Side-chain substitutions in a nanobody directed at a bacterial SiaC family protein

The target was a bacterial SiaC family regulatory phosphoprotein domain-containing protein.

Target sequence: MTRFSVQATSSSPHIEFDPETMSFEIKGESYPENCWAFYGPMFDWLETFFSGINGDRVEINMEILYFNSSSSKTFMDFFDMLDDQAEQGNNIVVNWRYHEENESAMECGEEFMEDVSCIKFNLVEFNDESEC

Starting nanobody, numbered sequentially along the chain: EVQLVESGGGLVKPGGSLRLSCAASGRVPSRLVMAWFRQAPGKEREFVSAISYHGKTYYADSVKGRFTISRDNAKNSLYLQMNSLRAEDTAVYYCAAAVFVENEDRAEQYKYWGQGTLVTVSS

The predicted pose of the binder on its target:
Amino acid sequence: MTRFSVQATSSSPHIEFDPETMSFEIKGESYPENCWAFYGPMFDWLETFFSGINGDRVEINMEILYFNSSSSKTFMDFFDMLDDQAEQGNNIVVNWRYHEENESAMECGEEFMEDVSCIKFNLVEFNDESEC
Amino acid sequence: EVQLVESGGGLVKPGGSLRLSCAASGRVPSRLVMAWFRQAPGKEREFVSAISYHGKTYYADSVKGRFTISRDNAKNSLYLQMNSLRAEDTAVYYCAAAVFVENEDRAEQYKYWGQGTLVTVSS
């Protein structure tokens, strides 16, 4: 299966899903003009990817500086898909990374964490000195 | 690689009922949002109802309280129970599906489509 890769823009994040390493990244800002057009291919790719794994560990690293309400709905759908995969026996870990000064991102991460059941959802704070 | 086939259309009198079915076949994705759209002669295709794979339902205001959407995941089937039918419900009804939609009422966001089944409500 080929990796899924999208270059970041000023309004949409970088996405890099590597099926060989099982390490997935979404990073940047998310208020694309057409959220369905931007994220649709990602969901299509994920459906194929999850159909081909069984009992595997998948790590998702998310670092979203800002996002709009349509992206928030998209992220809820994404985490719901991941929760289903965890319920089916895959080990799904989400690391929600936020800068210590970004209270909005931290609060959104807490809300997402409360909404998931089966995935391991980690809130990961960073600052300019800690160089994660 | 998903094929959708509608059935159950026909002629019915005002106030009557009809039940539409849609069977999904092929390599059916595990997570599918399914919907009904309709197109009356000379009009744009319009949203009727949608159901998420978790069972959350959505209805156009014009059909709320009269139509009930449901699904049977074991049979990969979608249903629309239409009660209290009116002349303005006359249309070709289409089954639609997608793995992801941002807006359940936007036809362009659905990837898979059936051929349609005609519902005629007439005296």

All structures and binding effects described here were predicted by computation rather than measured in the laboratory.

The first substitution, Q to M at position 109 in the binder's CDR3, compromised predicted affinity for the target. Q109 had rested against target W36, and the variant could not be placed reliably on the target. Methionine can usually lie against an aromatic ring, so the loss suggested that the polar amide mattered, perhaps to the shape of the loop. The starting design remained the current lead.

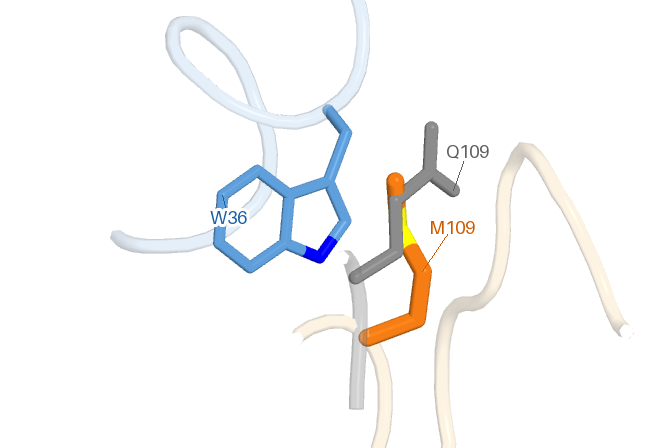
Q to M at position 109, with the old side chain in gray, the new one in orange and target W36 in blue. Only one of the repeated predictions is pictured each time, with dashes for its possible hydrogen bonds; the discussion ignores those that don't recur across predictions.

With R to W at position 31 in CDR1 and V to H at position 99 in CDR3, binding was expected to decrease relative to the current lead. Binder R31 had formed salt bridges with target D80 and D84 and touched M81, while V99 had only grazed target F43 and E47. No dependable complex emerged, and the cost of removing the charge could not be separated from that of introducing either ring.

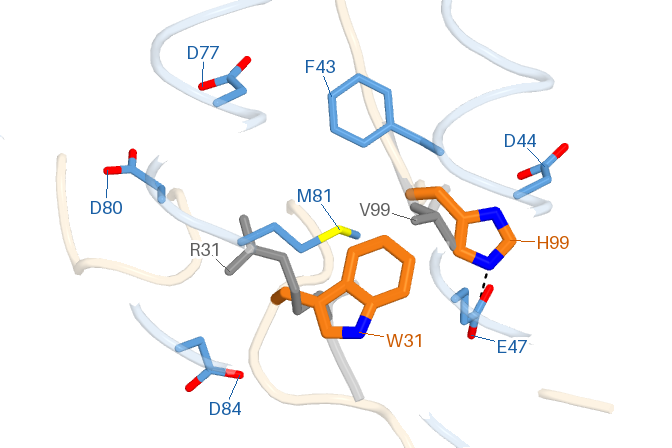
R to W at position 31 and V to H at position 99, with target residues including F43, E47, D80, M81 and D84.

Q to D at position 109 probably left the nanobody binding less tightly, according to the prediction, and its placement was uncertain. Aspartate is shorter than glutamine and charged, which may have made it a poor neighbor for target W36. Neither a hydrophobic nor an acidic replacement had matched the neutral amide, and Q109 stayed.

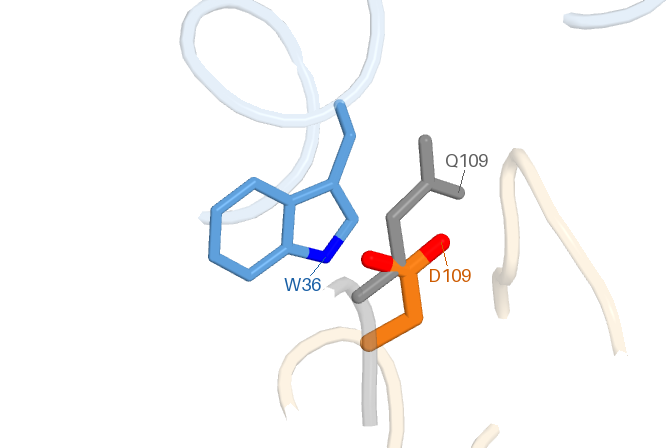
Q to D at position 109, with target W36.

Taken on its own, R to N at position 31 appeared to favor predicted binding. The small, neutral asparagine kept contact with target M81 but gave up the salt bridges to D80 and D84. Elsewhere in CDR1, binder R27 came against target S51 and hydrogen-bonded to its backbone, and binder S30 gained a hydrogen bond to target D84. In this setting, the neighbors' gains may have outweighed the lost charge pairing. The variant became the current lead.

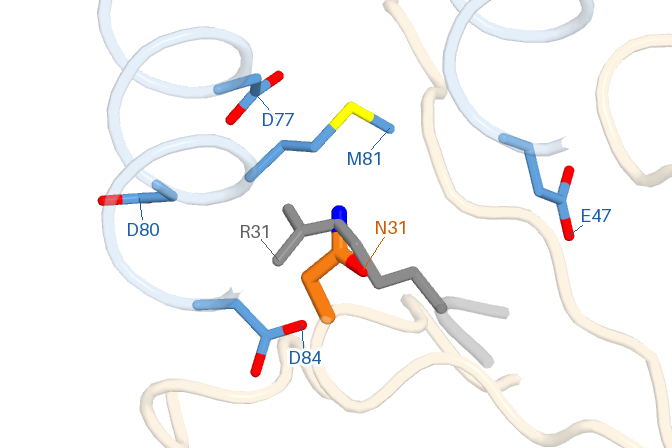
R to N at position 31, with target E47, D77, D80, M81 and D84.

The variant with H to Y at position 54 in CDR2 was predicted to underperform the current lead by a wide margin. H54 had lain against target D80 and hydrogen-bonded to it, whereas the tyrosine variant had no trustworthy bound arrangement. Tyrosine carries its donor group farther from the backbone and may have been too bulky to reproduce that bond. H54 was retained.

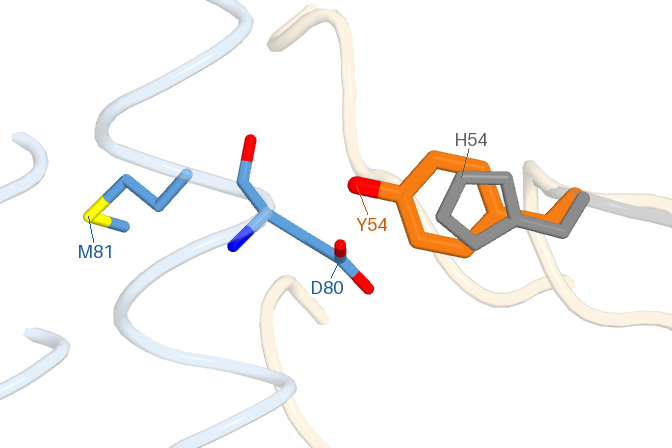
H to Y at position 54, with the variant superimposed on the earlier design's pose beside target D80 and M81.

The substitution of V to I at position 99 lowered computed affinity and was dropped. Both side chains touched target E47 and M81, so the contacts did not explain why one extra carbon was unfavorable.

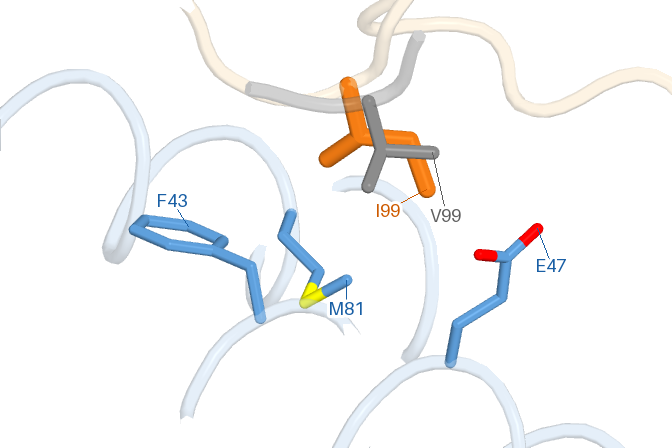
V to I at position 99, with target F43, E47 and M81.

After Y to R at position 53 in CDR2, binding was expected to stay level with the current lead. Tyrosine had leaned on target D80, while arginine only brushed D77 and D80, and binder V99 lost its contact with target M81. A positive charge near two acidic residues thus did not guarantee a salt bridge. The current lead was unchanged.

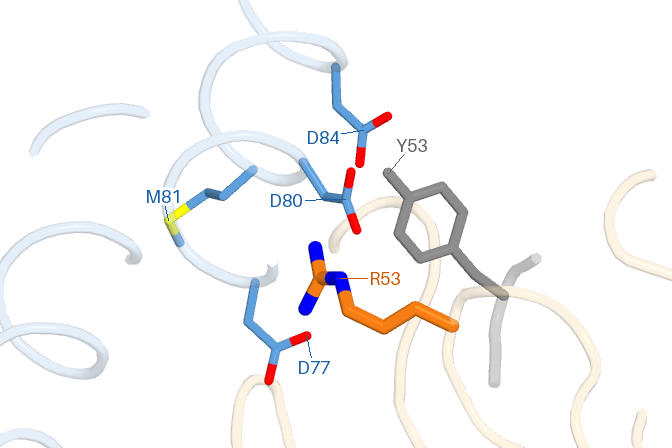
Y to R at position 53, with target D77, D80, M81 and D84.

Together, V to M at position 99 and K to H at position 111, both in CDR3, probably left the modelled nanobody binding far less tightly. V99 had sat against target E47 and M81, and K111 had formed salt bridges with target D44 and E47. The variant's position on the target was unresolved. Methionine may have crowded the site, and a mostly uncharged histidine would replace lysine poorly, but neither effect was isolated. Both substitutions were discarded.

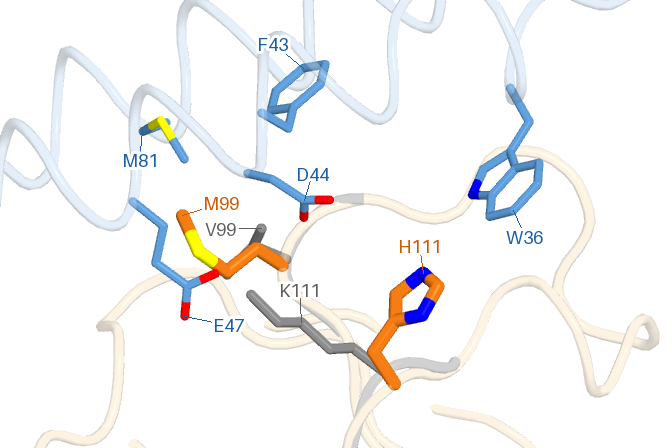
V to M at position 99 and K to H at position 111, overlaid on the earlier design's pose with target W36, F43, D44, E47 and M81.

Taken as a pair, N to R at position 31 and V to A at position 99 appeared to disfavor predicted binding strongly. Binder N31 had touched target M81, and V99 had touched both E47 and M81. Alanine offers less nonpolar surface than valine, but without a reliable complex the loss could not be assigned to either change. The current lead kept N31 and V99.

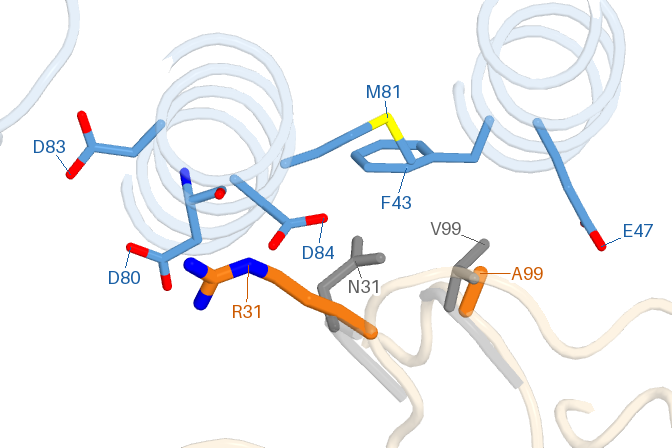
N to R at position 31 and V to A at position 99, with target residues including F43, E47, D80, M81 and D84.

The variant combining N to Y at position 31 with E to Y at position 104 in CDR3 fell far below the current lead in predicted binding. It put a large ring where N31 had met target M81 and removed the carboxylate that had paired with target K73. No clear binding mode was found. Either change could have been responsible, and neither was carried forward.

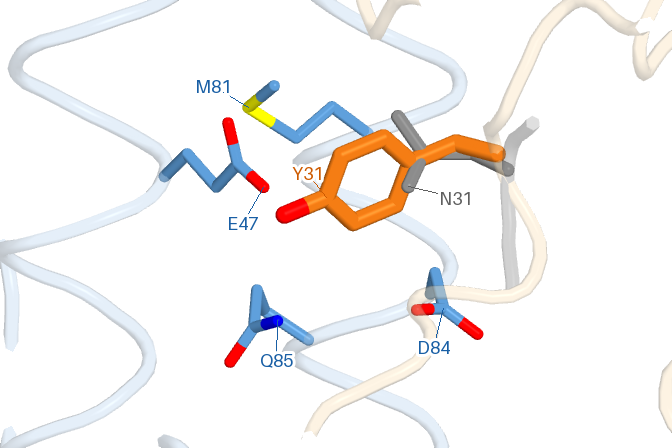
N to Y at position 31, with target E47, M81, D84 and Q85.

The substitution of E to N at position 102 in CDR3 severely compromised predicted affinity. E102 had fitted against target C35 and W36 and hydrogen-bonded to the backbone of W36. The variant could not be positioned with confidence. Asparagine, being shorter and neutral, plausibly lacked the reach or charge to engage that backbone, and E102 stayed.

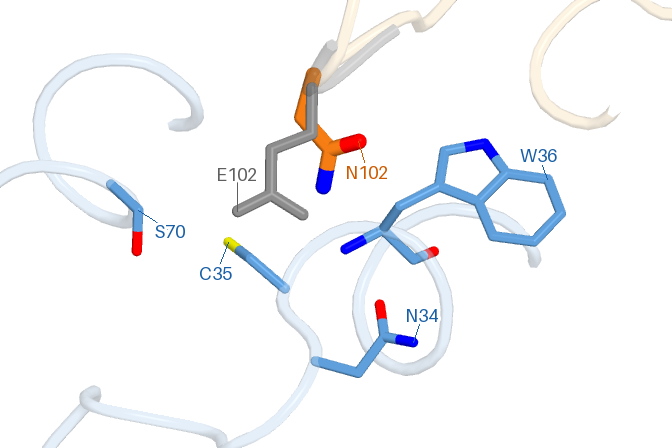
E to N at position 102, with the variant laid over the earlier design's pose beside target N34, C35, W36 and S70.

With F to L at position 100 in CDR3, binding was expected to decrease sharply relative to the current lead. The phenyl ring had nestled among the target's helical residues W36, Y39, G40, F43, T74 and D77, while the leucine variant gave no convincing complex. Hydrophobicity alone seemed insufficient in a pocket whose aromatic lining would suit a broad, flat ring. Leucine was not adopted.

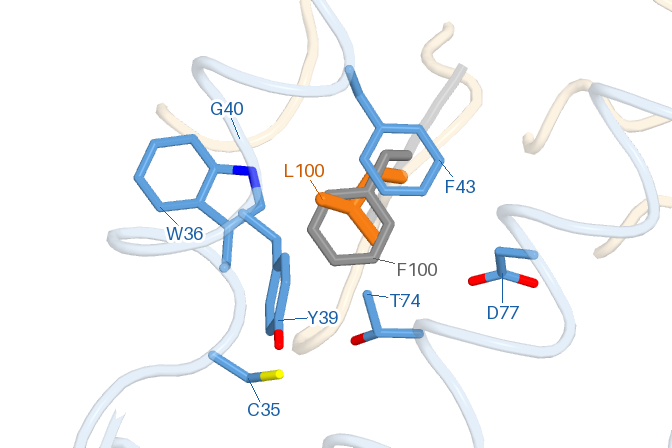
F to L at position 100, with target residues including W36, Y39, G40, F43, T74 and D77.

Y to L at position 53 together with V to I at position 101 in CDR3 probably left the modelled nanobody binding about as tightly. Leucine preserved the tyrosine's contact with target D80. V101 had only skimmed target D77, whereas I101 hydrogen-bonded to target K73 through its own backbone, an interaction that does not directly involve the isoleucine side chain. The current lead stood.

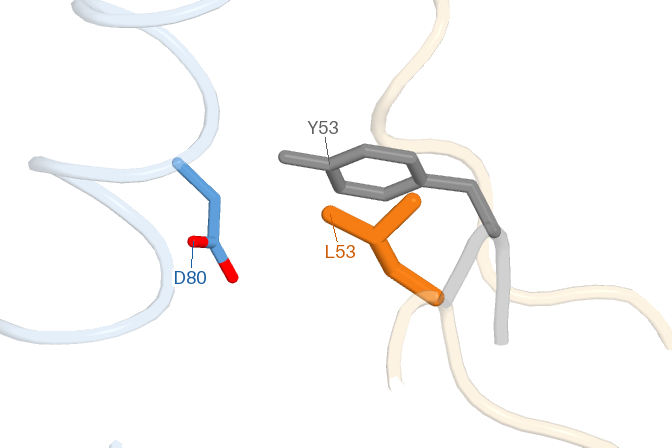
Y to L at position 53, with target D80.

On its own, E to M at position 108 in CDR3 appeared neutral for predicted binding. Glutamate had scarcely reached target W36, and methionine settled against the ring, but binder R27 lost its close packing with target S51. The gain and loss may have cancelled, and the substitution was not kept.

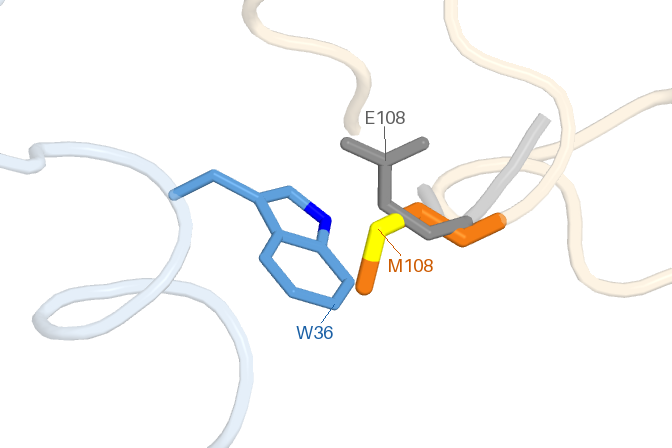
E to M at position 108, with target W36.

The variant with Y to F at position 53 and F to W at position 100 outperformed the current lead in predicted binding. W100 touched the same pocket residues as F100 and added a hydrogen bond to target D77, which an indole NH can donate and a phenyl ring cannot. F53 made no persistent contact, whereas Y53 had touched target D80. Binder S30 shifted its hydrogen bond from target D84 to Q88, V99 lost contact with target M81, and K111 lost its salt bridge to target D44. Tryptophan offered a plausible explanation, but neither substitution was tested alone. Both passed into the new current lead.

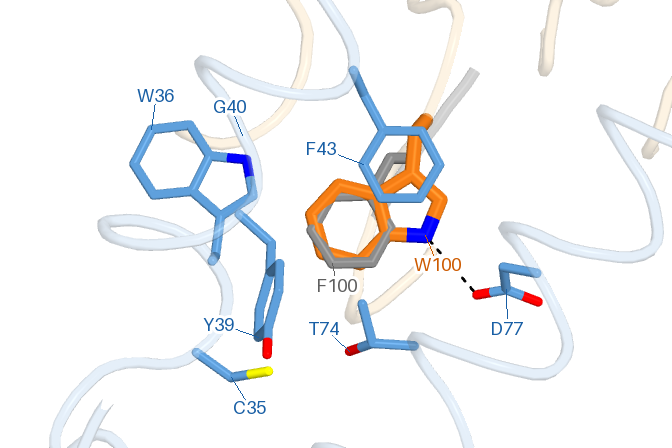
F to W at position 100, with target residues including W36, Y39, G40, F43, T74 and D77.

In this background, N to R at position 31 greatly boosted predicted affinity. N31 had by now been touching and hydrogen-bonding to target D84. Arginine formed salt bridges with both D80 and D84 and lay along M81 and D84. Binder S30 left target Q88 and bonded to target E47 through its side chain and backbone, while binder K111 and Y112 lost their salt bridge and hydrogen bond, respectively, to E47.

Removing this same arginine had earlier been favorable, and restoring it alongside A99 had been very unfavorable. Its value therefore seemed to depend on its surroundings, perhaps because the design with F53 and W100 seated CDR1 differently. This variant became the current lead.

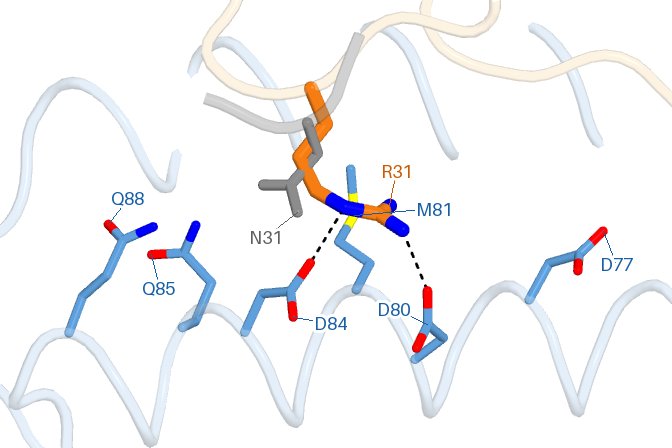
N to R at position 31, with target residues including D80, M81, D84 and Q88.

With H to K at position 54, binding was expected to remain level with the current lead. Histidine's hydrogen bonds to target D80 and D84 became lysine salt bridges to the same residues. The cost of desolvating and ordering a flexible, charged side chain may have offset the added attraction. H54 was kept.

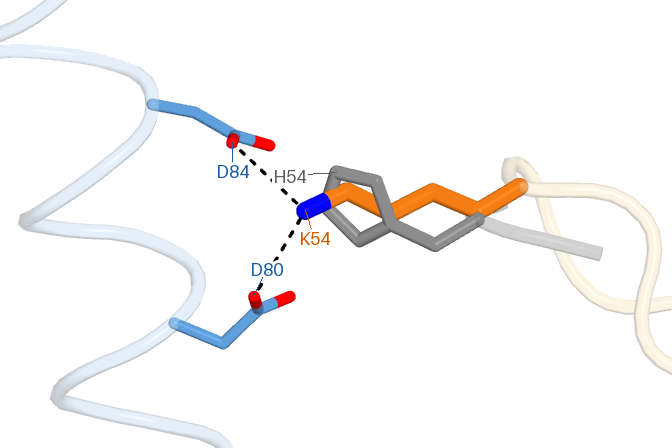
H to K at position 54, with target D80 and D84.

The best design overall carried R31, F53 and W100. Because position 31 had returned to arginine, it differed from the start only by Y to F at position 53 and F to W at position 100. Its predicted binding was far better than that of the start, and its interface was modelled with confidence.

Final sequence: EVQLVESGGGLVKPGGSLRLSCAASGRVPSRLVMAWFRQAPGKEREFVSAISFHGKTYYADSVKGRFTISRDNAKNSLYLQMNSLRAEDTAVYYCAAAVWVENEDRAEQYKYWGQGTLVTVSS

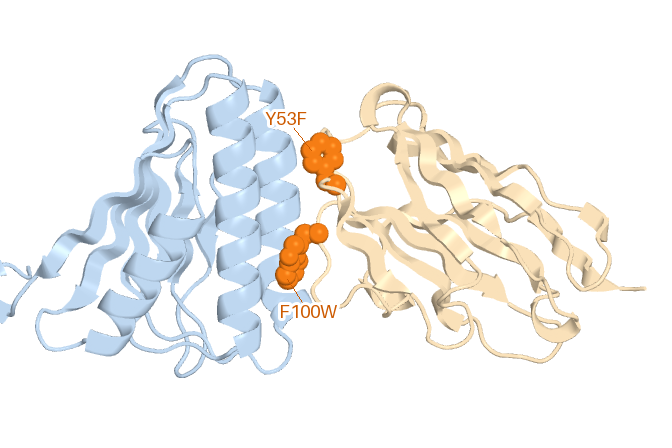
The whole final complex, with the target in pale blue, the binder in pale orange and the side chains that differ from the start as orange spheres.

The predictions favored a large aromatic residue at binder position 100, with tryptophan filling the pocket lined by target W36, Y39 and F43 and hydrogen-bonding to D77. Nearby, they favored glutamate at 102 for the backbone of target W36 and glutamine at 109 against the same residue. The best design also kept E104 paired with target K73, although that residue was never changed alone. Target D80 and D84 were best met by histidine or lysine at 54 and, once F53 and W100 were present, arginine at 31. Binder P29, S30 and V99 completed the interface around target E47.

Positions 53, 101 and 108 appeared tolerant of the substitutions tried. The predictions argued against leucine at 100, asparagine at 102, tyrosine at 54, and methionine or aspartate at 109. Every variant that replaced V99 or put an aromatic ring at 31 also fared worse, though among those only isoleucine at 99 was examined by itself.